The target is a LysR family transcriptional regulator from Gammaproteobacteria, possibly a single domain of it.

Target sequence: MDIHTLSVFIEVARSGSFSRAAENLYLTQPAVSKRIAALESELSAPLFNRIGRNISLTEAGEILLPKALQMIADADEMQRAVTVSQTISAASC

Starting nanobody, numbered sequentially along the chain: QVQLQESGGGLVQAGGSLRLSCAVSGITVSDPLLYWYRQAPGKQRELVAIILSSGSTYYADSAKGRFTISRDNTKNTVYLQMDNLKPEDTAVYYCNAYIGFSNYWGQGTQVTVSS

Computed backbone of the complex, before any changes:
């Protein structure tokens, strides 16, 4: 389970569509579906209900979504913190 | 460029209520994922509530039953109604938008709940 796979999960949840998520991520729909299937296998739970044209989260998907958003936000903050630190350290050292 | 501006924070006594607002501008897509998180000094940030473009909402356990997230698509605004506030709710509250694979967040609004 990695940040890129979680980003794919969030985009499917946000857009409600595997094909629209693929478009927005510059991936093919089979690539998106494969990444979601791998994530579901790793967690041993389905994350989406595919009823009709609409995609919705399962109970497991509802648990995952806020945790995935937190991990993405933490990753972004870590990258920003390192970048600012390097600028400050260069001036201080 | 995407901008988020939080408002509605302030000082309130325990048991009181506040309504936070977040105006979102610069978005060219009509369906961003919007959410609130909060951070008290010296603590980890905590996700509070999420609202999807479909209208579906999700809440942290600490917020369930007391907080309500909503959105007004005509104003591009997301709200957080906070009821029965407790001193533990004291934090800077940040509005977030997730679009594509980028997070955008505002400067935050301070909420202080006194006993």
């Amino acid at each position: 389970m990695d940040i890129h796979t979680l980003s794919v999960f969030i985009e499917v949840a946000r857009s409600g569509s595997f094909s629209r998520a693929a478009e927005n991520l510059y991936l093919t729909q089979p690539a998106v579906s494969k990444r979601i299937a791998a994530l579901e296998s790793e967690l041993s739970a389905p994350l989406f209900n595919r009823i009709g044209r609409n995609i919705s989260l399962t109970e497991a998907g509802e648990i995952l979504l806020p945790k995935a958003l937190q991990m993405i936000a933490d990753a972004d903050e870590m990258q920003r913190a390192v970048t600012v630190s390097q600028t400050i350290s260069a001036a201080s050292c | 460029q995407v901008q988020l501006q939080e408002s509605g924070g302030g000082l309130v006594q325990a048991g009181g209520s506040l309504r936070l607002s977040c105006a979102v501008s610069g978005i060219t897509v009509s369906d961003p994922l919007l959410y609130w998180y909060r951070q008290a000094p010296g603590k980890q940030r905590e996700l509070v509530a999420i609202i999807l473009s479909s209208g579906s909402t999700y809440y942290a356990d600490s917020a369930k039953g007391r907080f309500t997230i909503s959105r007004d698509n005509t104003k591009n605004t997301v709200y957080l109604q906070m009821d029965n506030l407790k001193p533990e709710d004291t934090a800077v509250y940040y509005c977030n938008a997730y679009i594509g694979f980028s997070n955008y967040w505002g400067q935050g609004t301070q909420v202080t709940v006194s006993s």

All structures and outcomes here are computed predictions, and no binding was measured.

The first variant, Y58E in the binder's CDR2, underperforms the starting design in silico. Y58 lies against target L57, E62 and L65, whereas the variant cannot be placed reliably. Glutamate probably gives up nonpolar contact while bringing a negative charge near target E62.

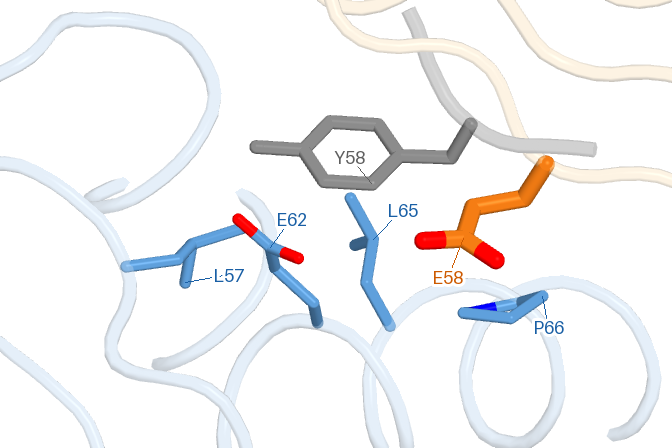
Y58E beside target L57, E62, L65 and P66, with the old side chain gray, the new one orange and target residues blue. These views use one predicted model apiece and draw its polar contacts as dashes; a bond that most other predictions lack is treated as absent in the text.

Combining D31G and L33M in CDR1 with Y58E and the CDR3 substitution Y98S also scores below the start. Originally, binder D31 forms a backbone hydrogen bond with target R14, L33 meets target R14 and L69, and Y98 covers target I10, L69 and I72. No dependable pose remains. Y58E is unfavorable alone, so the other substitutions cannot be judged.

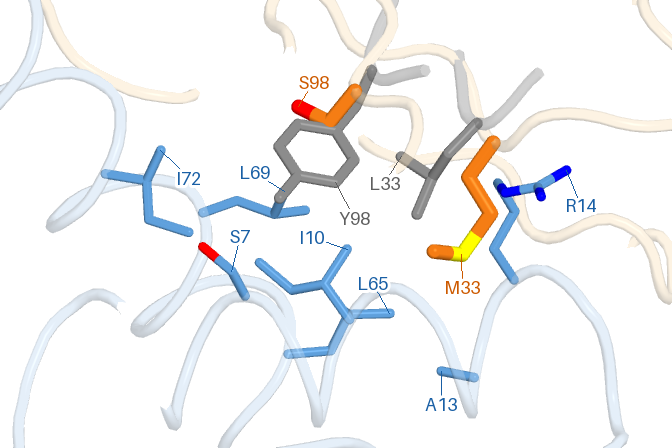
L33M and Y98S near target I10, R14, L69 and I72.

Y58R performs about as well as the start. Arginine forms a salt bridge with target E62 but gives up target L57 and L65. Elsewhere, binder Y37 and W105 gain hydrogen bonds, while D31 loses its own and L33 and Y98 leave target L69. These changes may cancel, and the contrast with glutamate suggests that charge matters here.

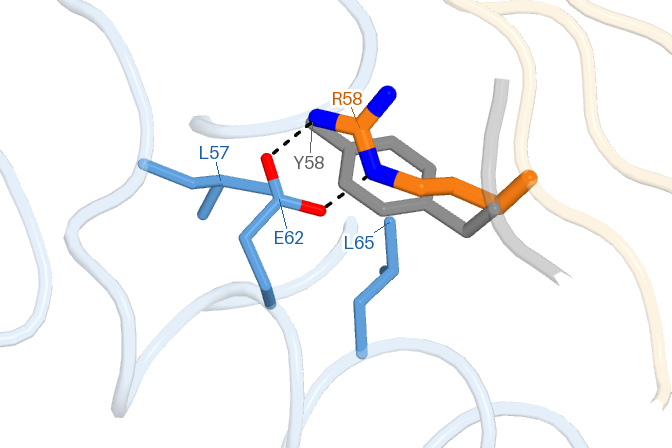
Y58R with target L57, E62 and L65.

N103S, in CDR3, makes no appreciable difference. Asparagine only grazes target I72, A73 and D76. Serine rests on A73 and makes a backbone hydrogen bond with D76, but binder L47 loses target L69. The starting design remains the parent sequence.

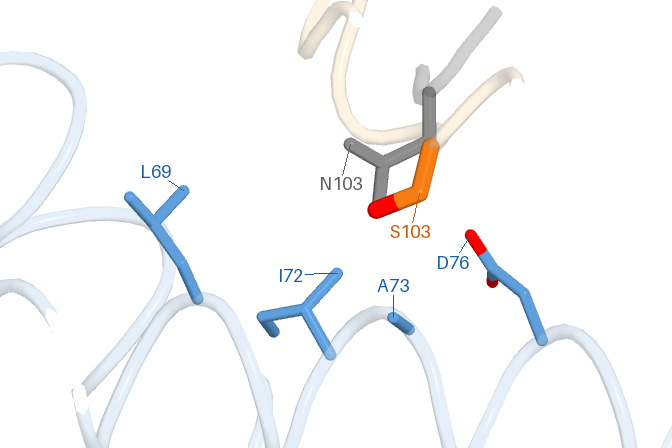
N103S with target L69, I72, A73 and D76.

With P32T, L33I, S53R and N103D together, the modelled interface deteriorates sharply. In the parent sequence, binder P32 and S53 skim target R14 and L33 presses against it, but the variant has no reliable placement. An arginine near target R14 and an aspartate near target D76 could both be repelled, although neither is tested alone.

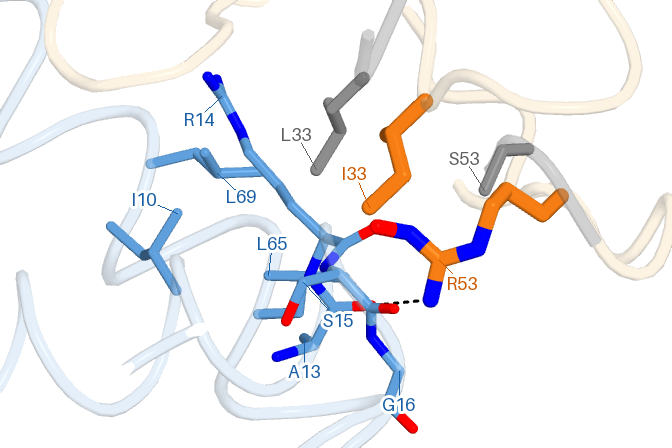
L33I and S53R around target A13, R14 and L69.

The CDR3 substitution Y98R outperforms the parent sequence in silico by a wide margin. Tyrosine's contacts with target I10, L69 and I72 give way to a hydrogen bond from arginine to target S7, and framework residue Y37 gains one to the backbone of target L69. The long, flexible side chain may reach a polar partner while letting the binder settle better against the helices. This variant becomes the parent sequence.

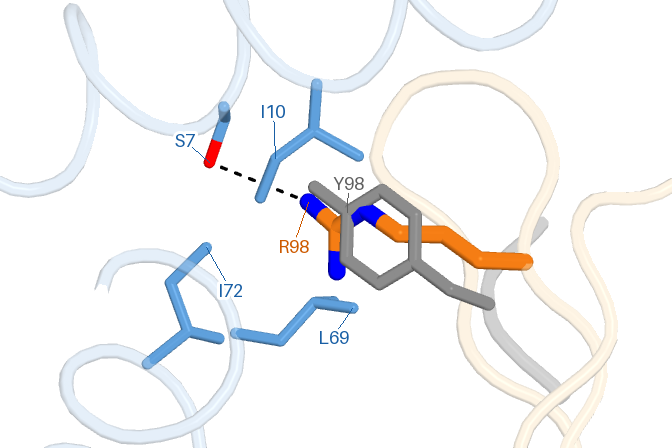
Y98R with target S7, I10, L69 and I72.

V29Y, in CDR1, scores below this new parent sequence. Valine brushes target R14, whereas tyrosine finds no lasting partner and the binder shifts. Binder Y35 and Y37 move from target L69 to A73, and R45 trades its backbone hydrogen bond with target Q70 for contact with E77. The larger ring may be hard to accommodate in the previous orientation.

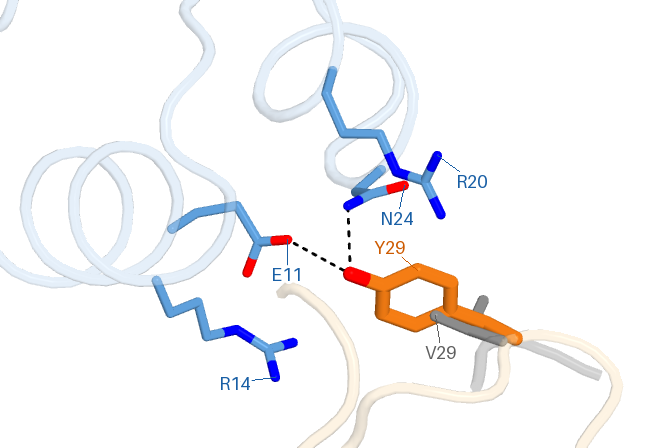
V29Y near target E11, R14, R20 and N24, with the old binder laid onto the new pose.

A variant carrying P32S, R98Y, G100D and N103L underperforms in silico. The restored tyrosine touches target I10 but loses the bond to S7, and D100 lacks glycine's backbone hydrogen bond with target E11. Binder R45 and L47 also lose their bonds to target Q70. S32 still skims target R14, and the gains include L103 against target I72 and A73 and a salt bridge from R45 to target D74. Losing R98 is a plausible cause, as is placing an acid near target E11, but the effects are not separated.

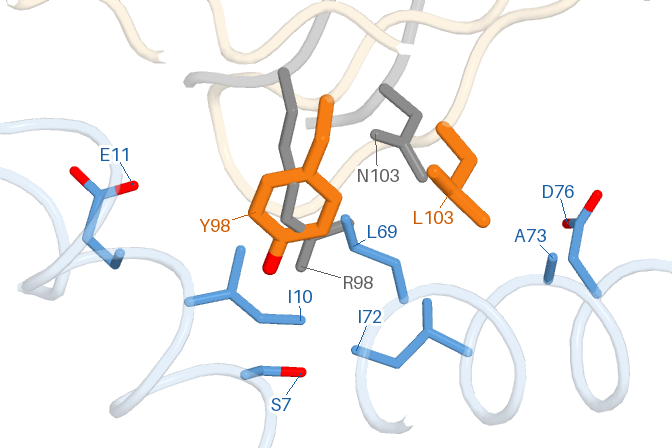
R98Y and N103L with target S7, I10, I72 and A73.

The modelled interface also deteriorates with R98W. Tryptophan lies against target S7, I10 and I72, and binder W105 gains contact with target A73, but the hydrogen bond to S7 disappears. Both aromatics trail arginine, suggesting that polar reach matters more here than nonpolar coverage.

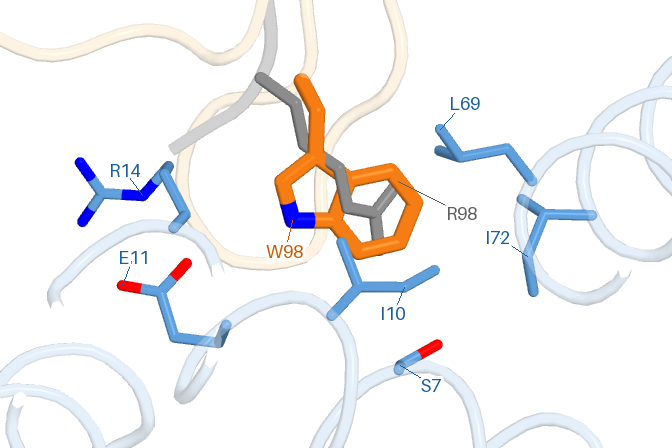
R98W with target S7, I10 and I72.

Together, L33D, I50V, Y58N and G100Y score far below the parent sequence. Binder L33, I50 and Y58 previously cover target L57, L65, P66 and L69 between them, and G100 bonds to target E11. The variant yields no trustworthy pose. Shrinking or polarizing so much of the nonpolar face is probably costly, and replacing glycine may strain CDR3.

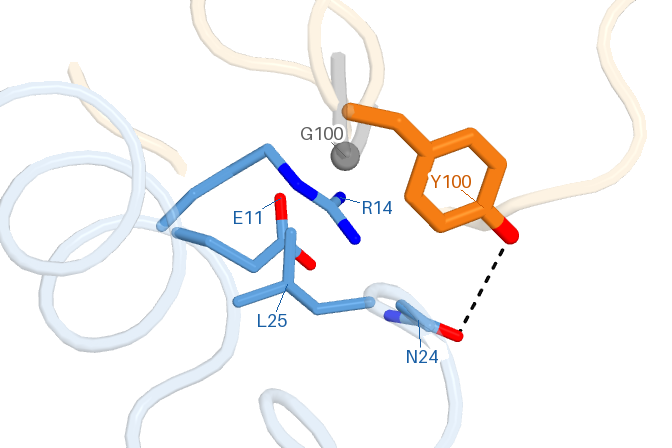
G100Y near target E11, R14, N24 and L25.

I50L, in CDR2, scores level with the parent sequence. Leucine keeps isoleucine's contacts with target L65, P66 and L69, as expected of a similarly sized hydrophobic residue. A new salt bridge between binder R45 and target E77 brings no evident benefit.

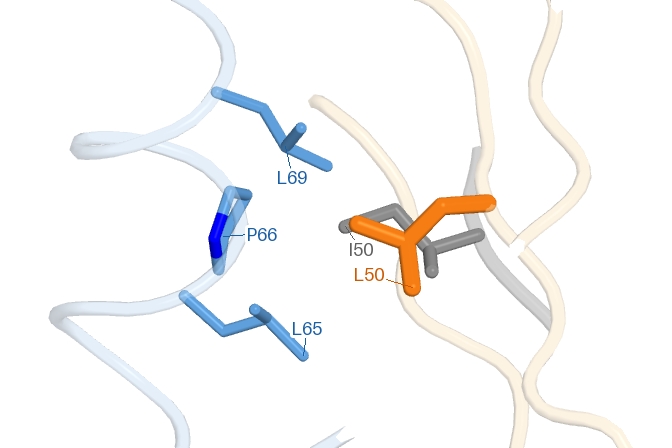
I50L against target L65, P66 and L69.

N103M likewise leaves the modelled interface essentially unchanged. Asparagine is marginally in touch with target I72, and methionine makes no persistent contact. As with serine, the result suggests that little depends on this side chain.

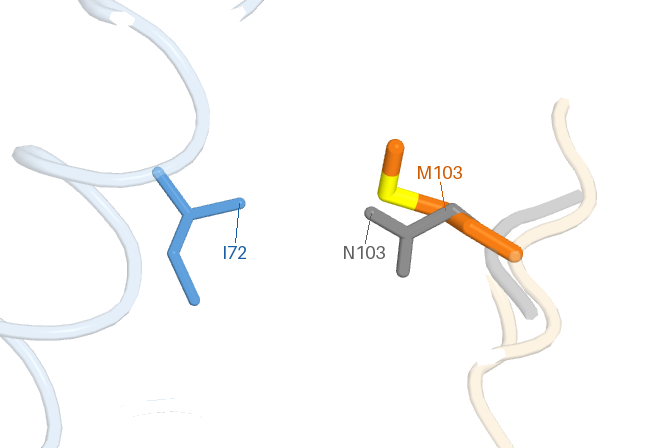
N103M near target I72.

L33A performs on a par with the parent sequence. Alanine retains target R14 but loses L69, and binder D31 loses its backbone bond to R14. In apparent compensation, binder L52 meets target L65 and S53 hydrogen-bonds to the R14 backbone. The parent sequence still carries only Y98R.

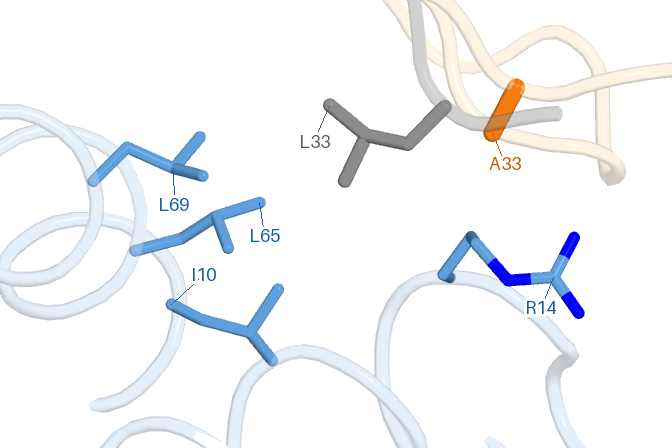
L33A with target I10, R14, L65 and L69.

With the CDR1 substitution Y35N, the modelled interface improves. Tyrosine rests against target L69, while asparagine scarcely reaches it, and no new contact explains the gain. Removing the ring might relieve crowding near L69. Y35N joins Y98R in the parent sequence.

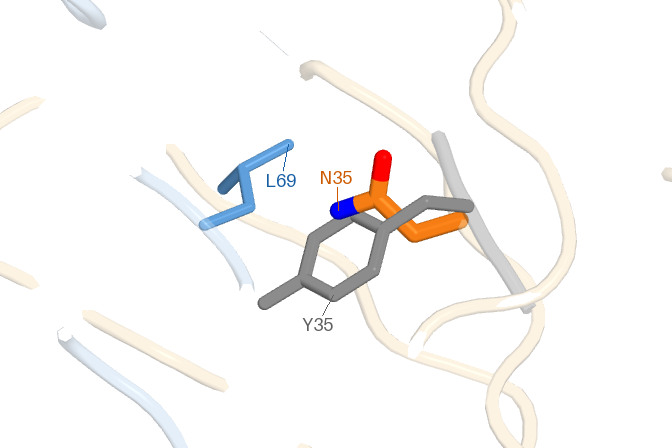
Y35N beside target L69.

I50L, repeated on this background, again scores about the same. Either isomer covers target L65, P66 and L69, so the patch seems indifferent to where the side chain branches. Isoleucine is retained.

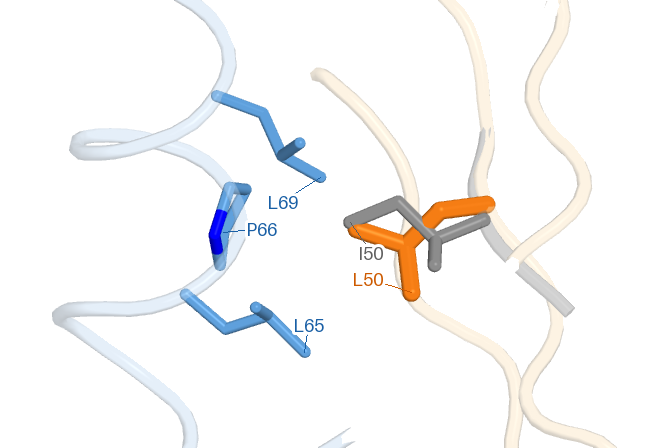
I50L with target L65, P66 and L69.

The combination of P32A, S53T, Y58I and I99V outperforms the parent sequence in silico. In CDR2, T53 lies against target R14 and hydrogen-bonds to its backbone, where serine made only glancing contact. I58 keeps target E62 and exchanges L57 and L65 for P66. A32 still grazes target R14 and V99 preserves isoleucine's contact with it, while binder D31 loses a salt bridge to it. Threonine's hydroxyl and methyl groups plausibly suit this site, but no substitution can be credited alone. All four are carried forward.

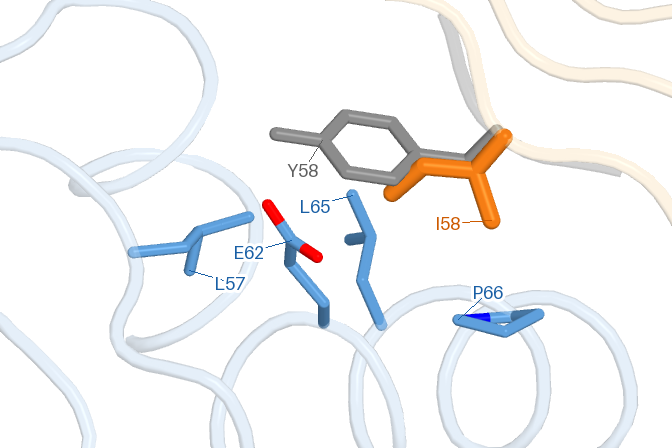
Y58I with target L57, E62, L65 and P66.

T28S, in CDR1, has no discernible effect and is not retained. Neither threonine nor serine contacts the target consistently, so the lost methyl group probably matters little.

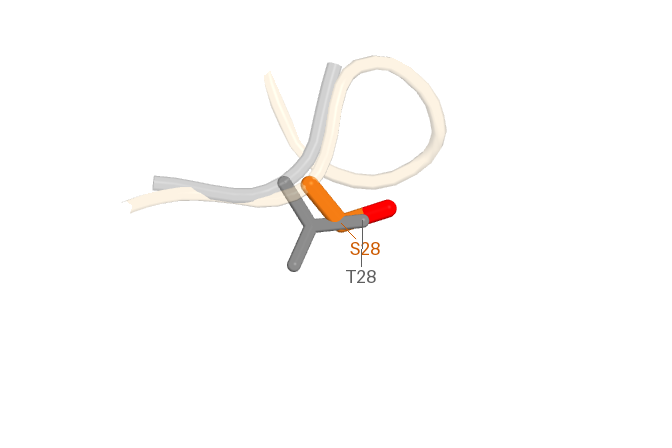
T28S, with no target residue close enough to be drawn.

The best design overall carries P32A, Y35N, S53T, Y58I, Y98R and I99V. It scores far above the start, and its interface is predicted with confidence.

Final sequence: QVQLQESGGGLVQAGGSLRLSCAVSGITVSDALLNWYRQAPGKQRELVAIILTSGSTIYADSAKGRFTISRDNTKNTVYLQMDNLKPEDTAVYYCNARVGFSNYWGQGTQVTVSS

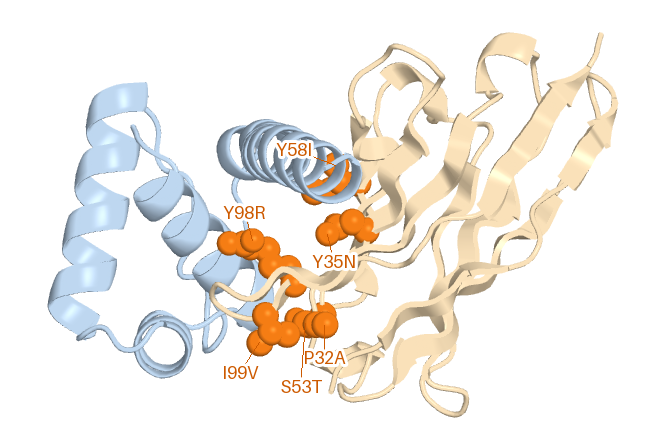
The final complex, with the target pale blue, the binder pale orange and side chains that differ from the start as orange spheres.

For this target, the predictions favor a nonpolar face bordered by hydrogen bonds. Binder L33, L47, I50, L52 and I58 cover the patch formed by target L65, P66 and L69, with isoleucine or leucine equally suitable at position 50. Arginine is preferred at 98, where it reaches target S7, and asparagine is preferred to tyrosine at 35. Binder D31, L33, T53 and V99 surround target R14, G100 bonds to target E11 through its backbone, and F101 covers target H4, S7 and L25. The framework also participates, with Y37 bonding to the backbone of target L69, Q39 to target E77, and the backbones of R45 and L47 to target Q70.

Positions 28 and 103 tolerate the single substitutions tried, and position 33 accepts alanine. The predictions disfavor glutamate at 58, aromatics at 98, tyrosine at 29 and, less certainly, replacing G100 or stripping several nonpolar contacts at once.